# Editing an antibody Fv against PF0123

A glutamate in a surface loop of the target, the UPF0146 protein PF0123 from Pyrococcus furiosus, sat where both chains of the starting antibody Fv converged. Every structure here was predicted and every binding outcome inferred from those predictions, with nothing measured.

Target sequence: MEALAELIKRKVPNEGLIIEVGVGFYLKVAKKLKEYGFNVVVVDINQEAVKNAIKERIPGFVDDVFNPNLKIYLKARAIYSIRPNPEIMMALLTLAKKVKVPLYIVPLSGDVPPREMKLINYKGISVYVWEP

Starting Fv: VH: QVQLVQSGAEVKKPGASVKVSCKASGYTFTNYYMHWVRQAPGQGLEWMGRINPDDGNTKYAPRLQDRVTMTRDTSTSTVYMELSSLRSEDTAVYYCARPGEGNGLAYWGQGTTVTVSS VL: DVVMTQSPLSLPVTLGQPASISCKSSQSLEIAGEINVLHWFQQRPGQSPRRLIYKASDRDSGVPDRFSGSGSGTDFTLKISRVEAEDVGVYYCMQSLEYPRTFGQGTRLEIK

Predicted complex (target, then binder):
Amino acid sequence: MEALAELIKRKVPNEGLIIEVGVGFYLKVAKKLKEYGFNVVVVDINQEAVKNAIKERIPGFVDDVFNPNLKIYLKARAIYSIRPNPEIMMALLTLAKKVKVPLYIVPLSGDVPPREMKLINYKGISVYVWEP
Amino acid sequence: QVQLVQSGAEVKKPGASVKVSCKASGYTFTNYYMHWVRQAPGQGLEWMGRINPDDGNTKYAPRLQDRVTMTRDTSTSTVYMELSSLRSEDTAVYYCARPGEGNGLAYWGQGTTVTVSS
Amino acid sequence: DVVMTQSPLSLPVTLGQPASISCKSSQSLEIAGEINVLHWFQQRPGQSPRRLIYKASDRDSGVPDRFSGSGSGTDFTLKISRVEAEDVGVYYCMQSLEYPRTFGQGTRLEIK
């Protein structure tokens, strides 16, 4: 999964804001992007997930991707999400289009992302990308 | 152990060009942008531009974009900054610098003095 | 371009006393998550700049805890709780919100 951080670093300027939506308790990709020098923010509806990220010195917000606070995404260079369920994938694409920010999704096995997203196979992972 | 080692001092005449090198070690060269910042004697810091060593893409300060060229050689982990049509006001110490956490310039080379005089 | 304005430009300080340096930006440097992309550097006489503080308040590794940064939006402060002789030099703020990167004019700290 850390290959996702490497792909994002290669496709997005090595500077600025990257946002993970639906972070849960898995922080390895966010930490790797932070190590690369990005400003990283995480978003989850679960307050405990956000508290966990903040304890690990990663800023975060409790927010609902189906009714997002768009100010969170101001100046974002990319949004990514790891294994979102299908309803969340559609909400992520709607959000990305609204804020005009590239979207990277690693889907759950067997899930089909929206057809507008382009598949990139990178170092053993399937990443779906939408760009404005 | 990030290290940025720059080429030695240069003395140039007005109208000439100078090419300063910055050799990086202690990290994966292509993972981070390289920035150039200069400082005229007794003056503050002026950002000149940056290069992405992975693909060679550049962004330059508008004041300098007609005269500055940044390149890299991934086989030697080295970036270059070339400034052409030199003027006396280009006399400065030139620094390469790499971003770190927070995207501020965390690591700096030792500086290269460029003197432009007739 | 984001204009960065420092004050004072010259700061004589008695050894062991506190020092405070202001940096103001022409635009807010706050991005999502209340991240302020404002950084502080120290340049000792004859040396390269050294980053002290990043993202307004995060101290770099190896920087003494007598250095602290605060502020948000357009107004930022670097404080030295007890000035030591080794603190002599010029201090700069820099924004990383957009290109070109821009620095404040510098604050020269001297021991009086």
């Amino acid at each position: 999964m850390e290959a996702l951080a490497e792909l994002i670093k290669r496709k997005v300027p090595n500077e600025g804001l990257i946002i993970e939506v639906g972070v849960g308790f898995y922080l390895k990709v966010a930490k790797k992007l932070k190590e690369y020098g990005f400003n990283v923010v995480v978003v989850d509806i679960n307050q405990e997930a956000v508290k966990n990220a903040i304890k690990e010195r990663i800023p975060g917000f409790v927010d609902d991707v189906f009714n997002p606070n768009l100010k969170i995404y101001l100046k974002a260079r990319a949004i990514y999400s790891i294994r979102p369920n299908p309803e969340i994938m559609m909400a992520l694409l709607t959000l990305a289009k609204k804020v005009k920010v590239p979207l990277y999704i690693v889907p759950l096995s067997g899930d089909v992302p929206p057809r507008e997203m382009k598949l990139i196979n990178y170092k053993g992972i399937s990443v779906y990308v939408w760009e404005p | 152990q990030v290290q940025l080692v720059q080429s030695g001092a240069e003395v140039k005449k007005p109208g000439a060009s100078v090419k300063v090198s910055c050799k990086a070690s202690g990290y994966t060269f292509t993972n981070y942008y390289m920035h150039w910042v200069r400082q005229a004697p007794g003056q503050g810091l002026e950002w000149m531009g940056r290069i992405n060593p992975d693909d060679g893409n550049t962004k330059y300060a508008p004041r300098l974009q007609d005269r500055v060229t940044m390149t890299r050689d991934t086989s030697t982990s080295t970036v270059y900054m070339e400034l052409s049509s030199l003027r006396s006001e280009d006399t400065a110490v030139y620094y390469c610098a790499r971003p770190g956490e927070g995207n501020g310039l965390a690591y700096w080379g030792q500086g290269t003095t460029v003197t432009v005089s007739s | 371009d984001v204009v960065m304005t420092q004050s004072p430009l010259s700061l004589p300080v008695t050894l062991g006393q506190p020092a405070s340096i202001s940096c103001k930006s022409s635009q807010s440097l706050e991005i999502a998550g209340e991240i302020n992309v404002l950084h502080w550097f120290q340049q000792r006489p004859g040396q390269s700049p050294r980053r002290l503080i990043y993202k307004a308040s995060d101290r770099d590794s190896g920087v003494p805890d007598r250095f602290s940064g605060s502020g948000s939006g357009t107004d930022f402060t670097l404080k030295i709780s007890r000035v030591e002789a080794e603190d002599v030099g010029v201090y700069y703020c820099m924004q990383s919100l957009e290109y070109p990167r821009t620095f404040g004019q510098g604050t020269r700290l001297e021991i009086k």

Numbering runs sequentially along each chain. That glutamate, target E15, formed a salt bridge with light-chain R101 and a hydrogen bond with light-chain Y99, while heavy-chain Y33 and N103 lay against it. Each variant was compared with its parent, the best design up to that point.

1. The first variant tried heavy-chain D54→R + heavy-chain N103→K + light-chain K55→Y; modelled binding dropped sharply. In the parent, heavy-chain D54 paired with target R10, heavy-chain N103 rested on target E15, and light-chain K55 grazed target N39. The variant could not be placed reliably. An arginine facing an arginine may have caused repulsion, but the edits were not separated.

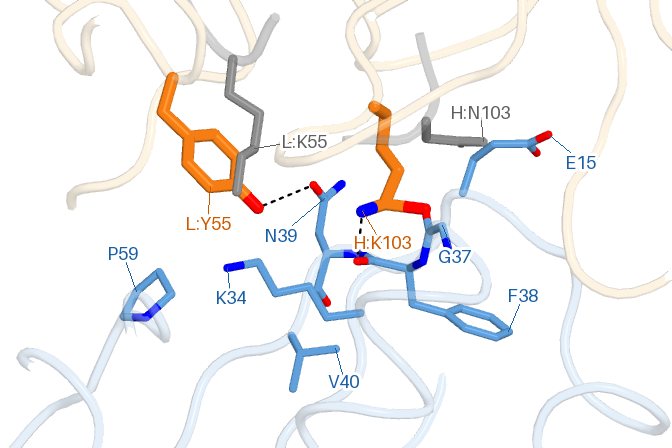
Heavy-chain N103→K + light-chain K55→Y near target E15, K34 and N39, with old side chains gray, new ones orange and target residues blue. The close-ups each come from a single predicted structure, whose polar contacts are dashed; the discussion ignores those that don't recur across predictions.

2. With heavy-chain N31→Q + heavy-chain G100→S + heavy-chain E101→Q + light-chain R101→K, the Fv was predicted to bind about as before. Heavy-chain Q31 kept its contact with target Y36 and reached K9, while heavy-chain S100 brushed target G37. Light-chain K101, still positive, preserved the salt bridge to target E15. Neutral heavy-chain Q101 lost the bridge to target K34, perhaps offset by new hydrogen bonds from the heavy-chain G102 backbone to target G37 and N39. The parent stayed.

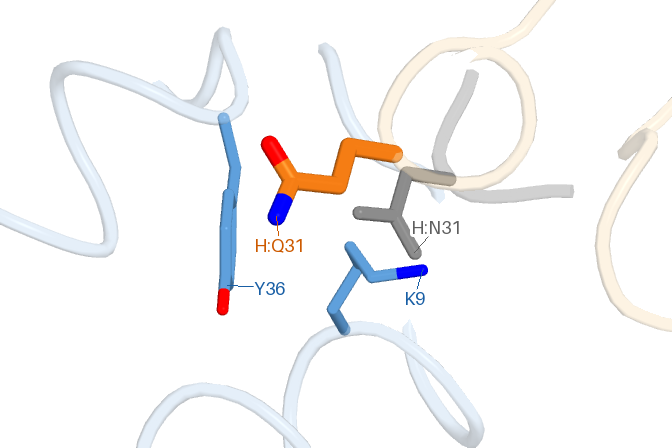
Heavy-chain N31→Q beside target K9 and Y36.

3. The takeaway for heavy-chain Y32→V + light-chain A32→S + light-chain V37→H was that predicted binding deteriorated greatly. Heavy-chain Y32 had leaned on target Y36 and hydrogen-bonded to the E35 backbone, a bond valine's side chain cannot make. Light-chain A32 had touched hydrophobic target L17 and I72, and light-chain V37 had skimmed target N39. No dependable pose emerged; losing the ring or adding polarity could each have contributed.

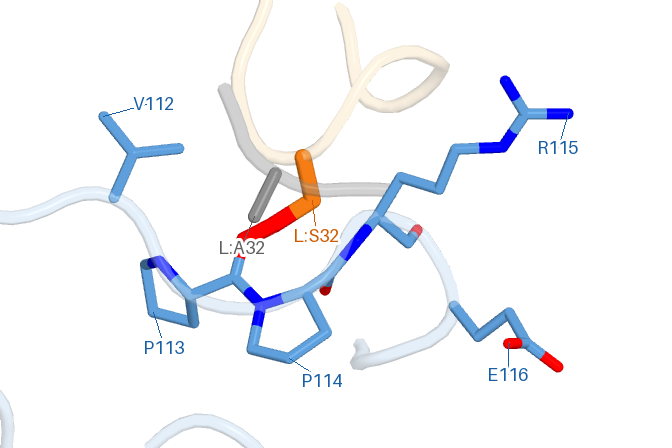
Light-chain A32→S near target V112, P113, P114, R115 and E116, with the old binder laid onto the new pose.

4. For predicted binding, heavy-chain N52→D was very harmful. This CDR-H2 asparagine had no consistent target contact, and the variant had no trustworthy placement, so the contacts did not explain the loss.

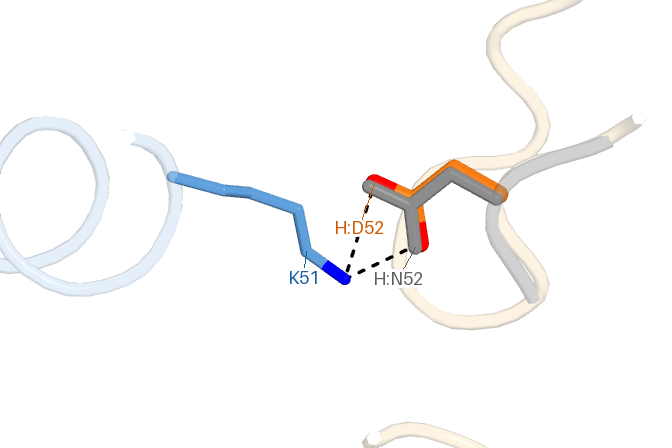
Heavy-chain N52→D near target K51, with the old binder laid onto the new pose.

5. When heavy-chain Y32→E went into the Fv, predicted affinity fell. The CDR-H1 tyrosine had engaged target Y36 and the E35 backbone, whereas the variant's pose was uncertain. Glutamate probably fitted poorly because it removed an aromatic surface and brought negative charge near target E35.

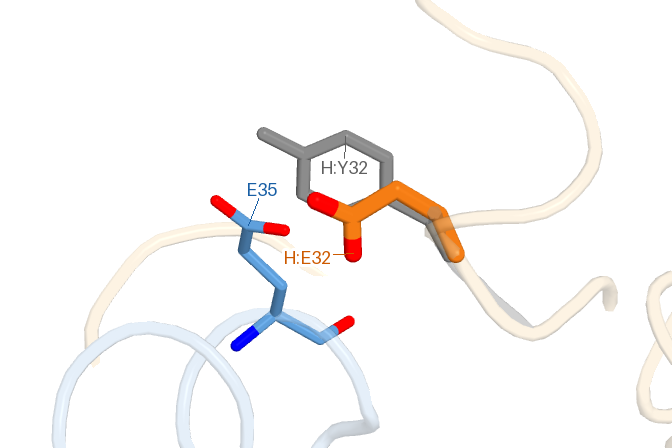
Heavy-chain Y32→E near target E35, with the old binder laid onto the new pose.

6. This variant tried heavy-chain Y33→Q; modelled binding held roughly steady. The tyrosine had spanned target P13, N14 and E15, while glutamine rested on N14 alone. The ring therefore seemed dispensable in this setting, though the edit was not carried forward.

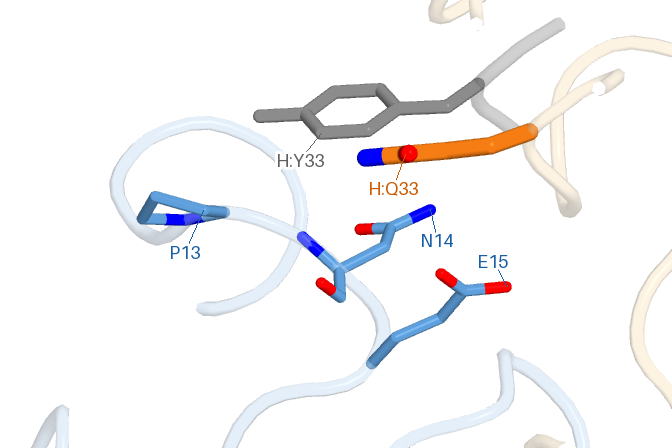
Heavy-chain Y33→Q beside target P13, N14 and E15.

7. With heavy-chain G100→V + light-chain G33→S + light-chain I35→N + light-chain Y99→L, the Fv was predicted to bind far less readily. Neither glycine had made steady contact, but light-chain I35 had sat against target P59, and light-chain Y99 had hydrogen-bonded to target E15. No reliable complex resulted. Lost packing, the missing hydroxyl and reduced loop flexibility were all plausible causes.

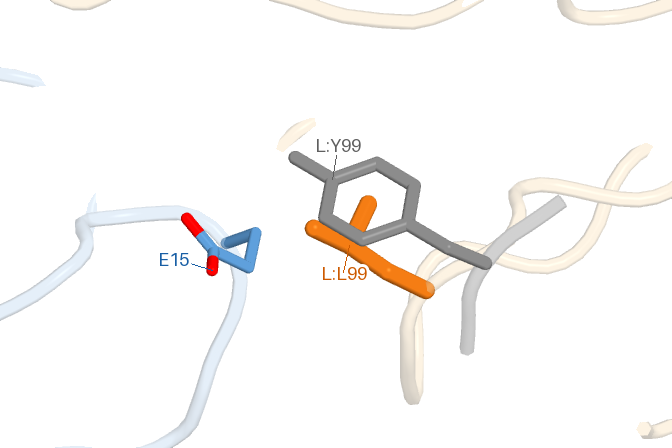
Light-chain Y99→L beside target E15.

8. The takeaway for heavy-chain Y33→F was that predicted binding improved. Removing the hydroxyl left this CDR-H1 ring against target E15, without its former packing on P13 and N14. Those contacts alone did not account for the gain. This variant became the parent.

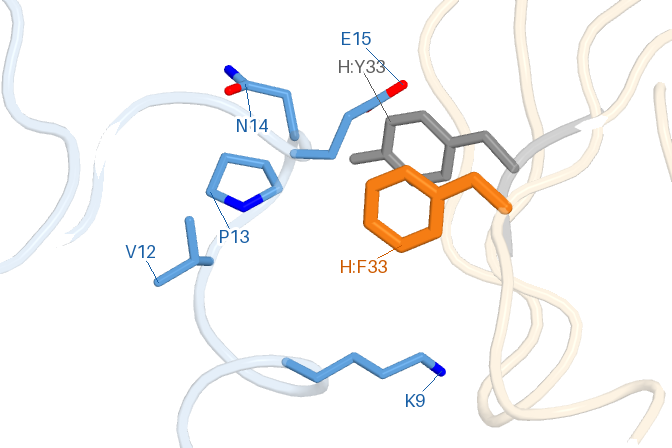
Heavy-chain Y33→F among target K9, V12, P13, N14 and E15.

9. For modelled binding, light-chain I31→S was severely damaging. The CDR-L1 isoleucine had nestled among target L17, N39 and K75, and without it no convincing pose was found. Small, polar serine probably could not replace the nonpolar bulk that met the leucine and the lysine.

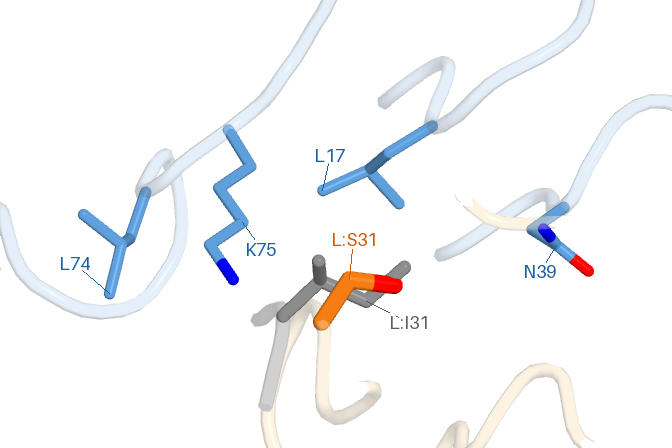
Light-chain I31→S among target L17, N39, L74 and K75.

10. When heavy-chain N103→P + light-chain E30→Q + light-chain E34→Y + light-chain R101→Y went in, predicted affinity fell. Heavy-chain P103 settled against target N39, giving up asparagine's packing and backbone hydrogen bond at E15. Light-chain Q30 still grazed target L74 and light-chain Y34 still met target F61, but light-chain I35 left target P59. Light-chain Y101 offered target E15 a hydrogen bond in place of a salt bridge. A looser hold on that glutamate may have outweighed new contacts elsewhere.

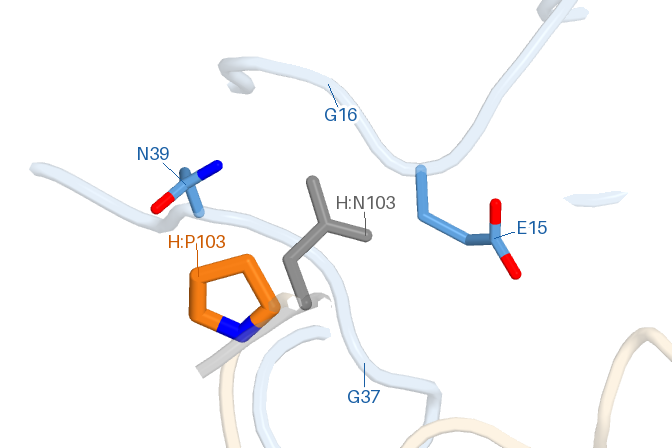
Heavy-chain N103→P near target E15, G16, G37 and N39.

11. This variant tried heavy-chain N52→D + heavy-chain E101→D + heavy-chain N103→P + light-chain Y99→F; modelled binding rose. Heavy-chain D52 turned the current parent's hydrogen bond with target K9 into a salt bridge. The shorter heavy-chain D101 still touched target K34 but lost its ion pair, and heavy-chain P103 lay against target G37 and N39. Light-chain F99 traded a hydrogen bond to target E15 for packing, while heavy-chain R50 gained a salt bridge to that glutamate. Heavy-chain N52→D had been harmful alone in variant 4, so its effect apparently depended on its surroundings, perhaps on having target K9 within reach. All four edits passed into the new parent.

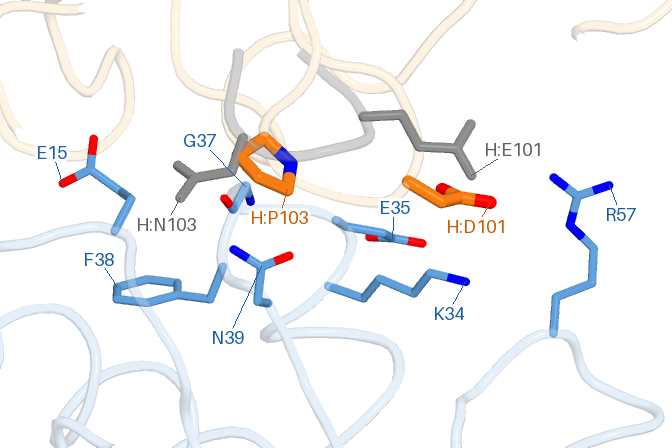
Heavy-chain N103→P + heavy-chain E101→D near target E15, K34, G37, N39 and R57.

12. With light-chain E30→Q, the Fv was predicted to bind less readily. Glutamate's backbone had hydrogen-bonded to target K75, whereas glutamine only brushed L74 and K75. Elsewhere, target K34 lost its contact with heavy-chain D101 and lay close to the similarly charged light-chain K55. Removing a negative charge near a target lysine may have let the interface slip.

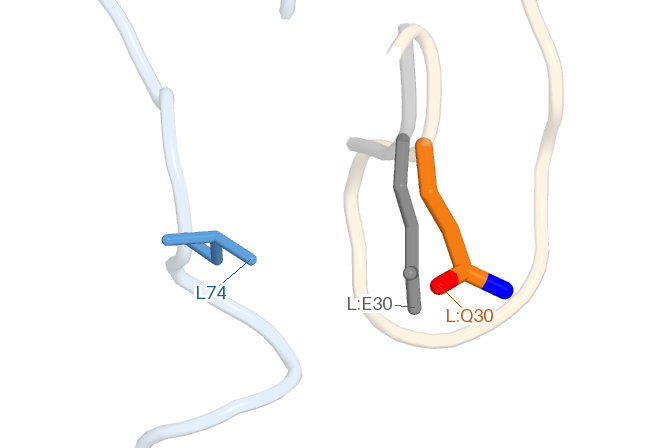
Light-chain E30→Q beside target L74.

13. The takeaway for heavy-chain G100→Q + light-chain E30→Q + light-chain G33→L was that predicted binding improved. Light-chain L33 kept glycine's backbone hydrogen bond to target K71 and added packing against F61, K71 and I72. Light-chain Q30 rested on target L74, and the backbone bond to target K75 now came from light-chain I31. Heavy-chain Q100 had no lasting contact, where glycine had skimmed target K34 and E35. Leucine covering a hydrophobic patch was a plausible explanation, especially as light-chain E30→Q alone had hurt, but no variant isolated it. This became the parent.

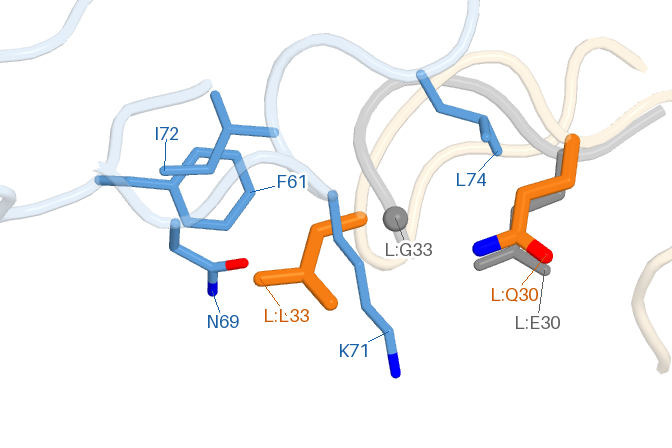
Light-chain G33→L + light-chain E30→Q near target F61, K71, I72 and L74.

14. For predicted binding, light-chain Q30→Y was very harmful. Glutamine's packing against target L74 gave way to a glancing contact with K75. Across the interface, heavy-chain N31 and F33 lost their backbone hydrogen bonds to target Y36, although other contacts appeared. Such distant changes suggested that the bulky ring had shifted the whole Fv.

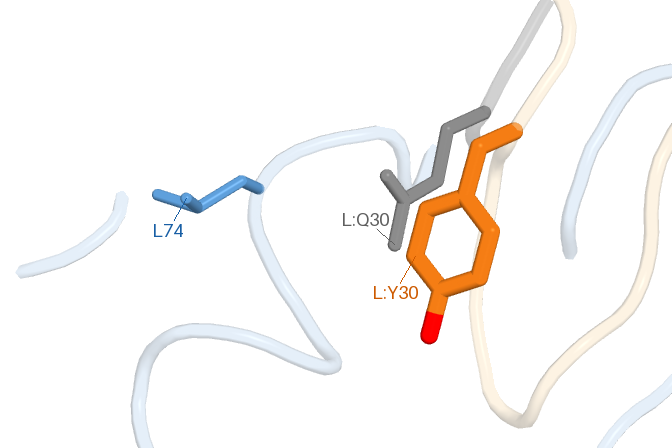
Light-chain Q30→Y beside target L74.

The best design was variant 13, predicted to bind far better than the start, with a confidently modelled interface. It carried heavy-chain Y33→F + N52→D + G100→Q + E101→D + N103→P and light-chain E30→Q + G33→L + Y99→F.

Final Fv: VH: QVQLVQSGAEVKKPGASVKVSCKASGYTFTNYFMHWVRQAPGQGLEWMGRIDPDDGNTKYAPRLQDRVTMTRDTSTSTVYMELSSLRSEDTAVYYCARPQDGPGLAYWGQGTTVTVSS VL: DVVMTQSPLSLPVTLGQPASISCKSSQSLQIALEINVLHWFQQRPGQSPRRLIYKASDRDSGVPDRFSGSGSGTDFTLKISRVEAEDVGVYYCMQSLEFPRTFGQGTRLEIK

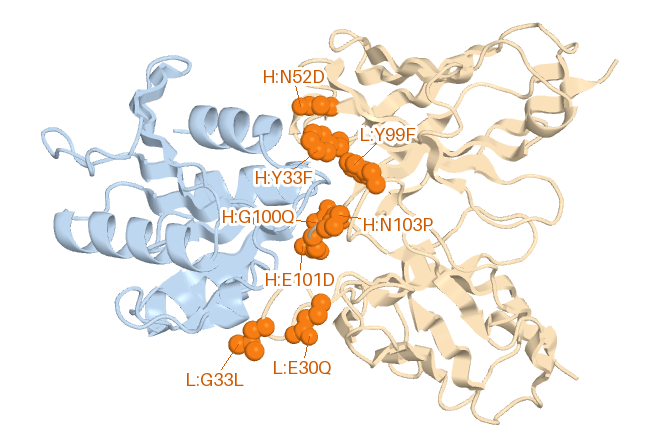
The final complex, with the target pale blue, the binder pale orange and side chains that differ from the start as orange spheres.

The predictions favored complementary charges in the heavy chain: R50 facing target E15, D52 and D54 facing target K9, D55 facing target R10, and D101 facing target K34 and R57. They also favored phenylalanine at heavy-chain 33, packed among target K9, E15, Y36 and F38. Heavy-chain P103 against target G37 and N39, and light-chain F99 against target N14 and E15, were supported only in combination. In CDR-L1, the preferred design placed aliphatic light-chain I31, L33 and I35 over target L17, F61, I72 and P59.

The predictions disfavored serine at light-chain 31, tyrosine at light-chain 30 and glutamate in place of the ring at heavy-chain 32. Heavy-chain D52 and light-chain Q30 appeared in improved designs only alongside other edits, so neither was favored as a change on its own.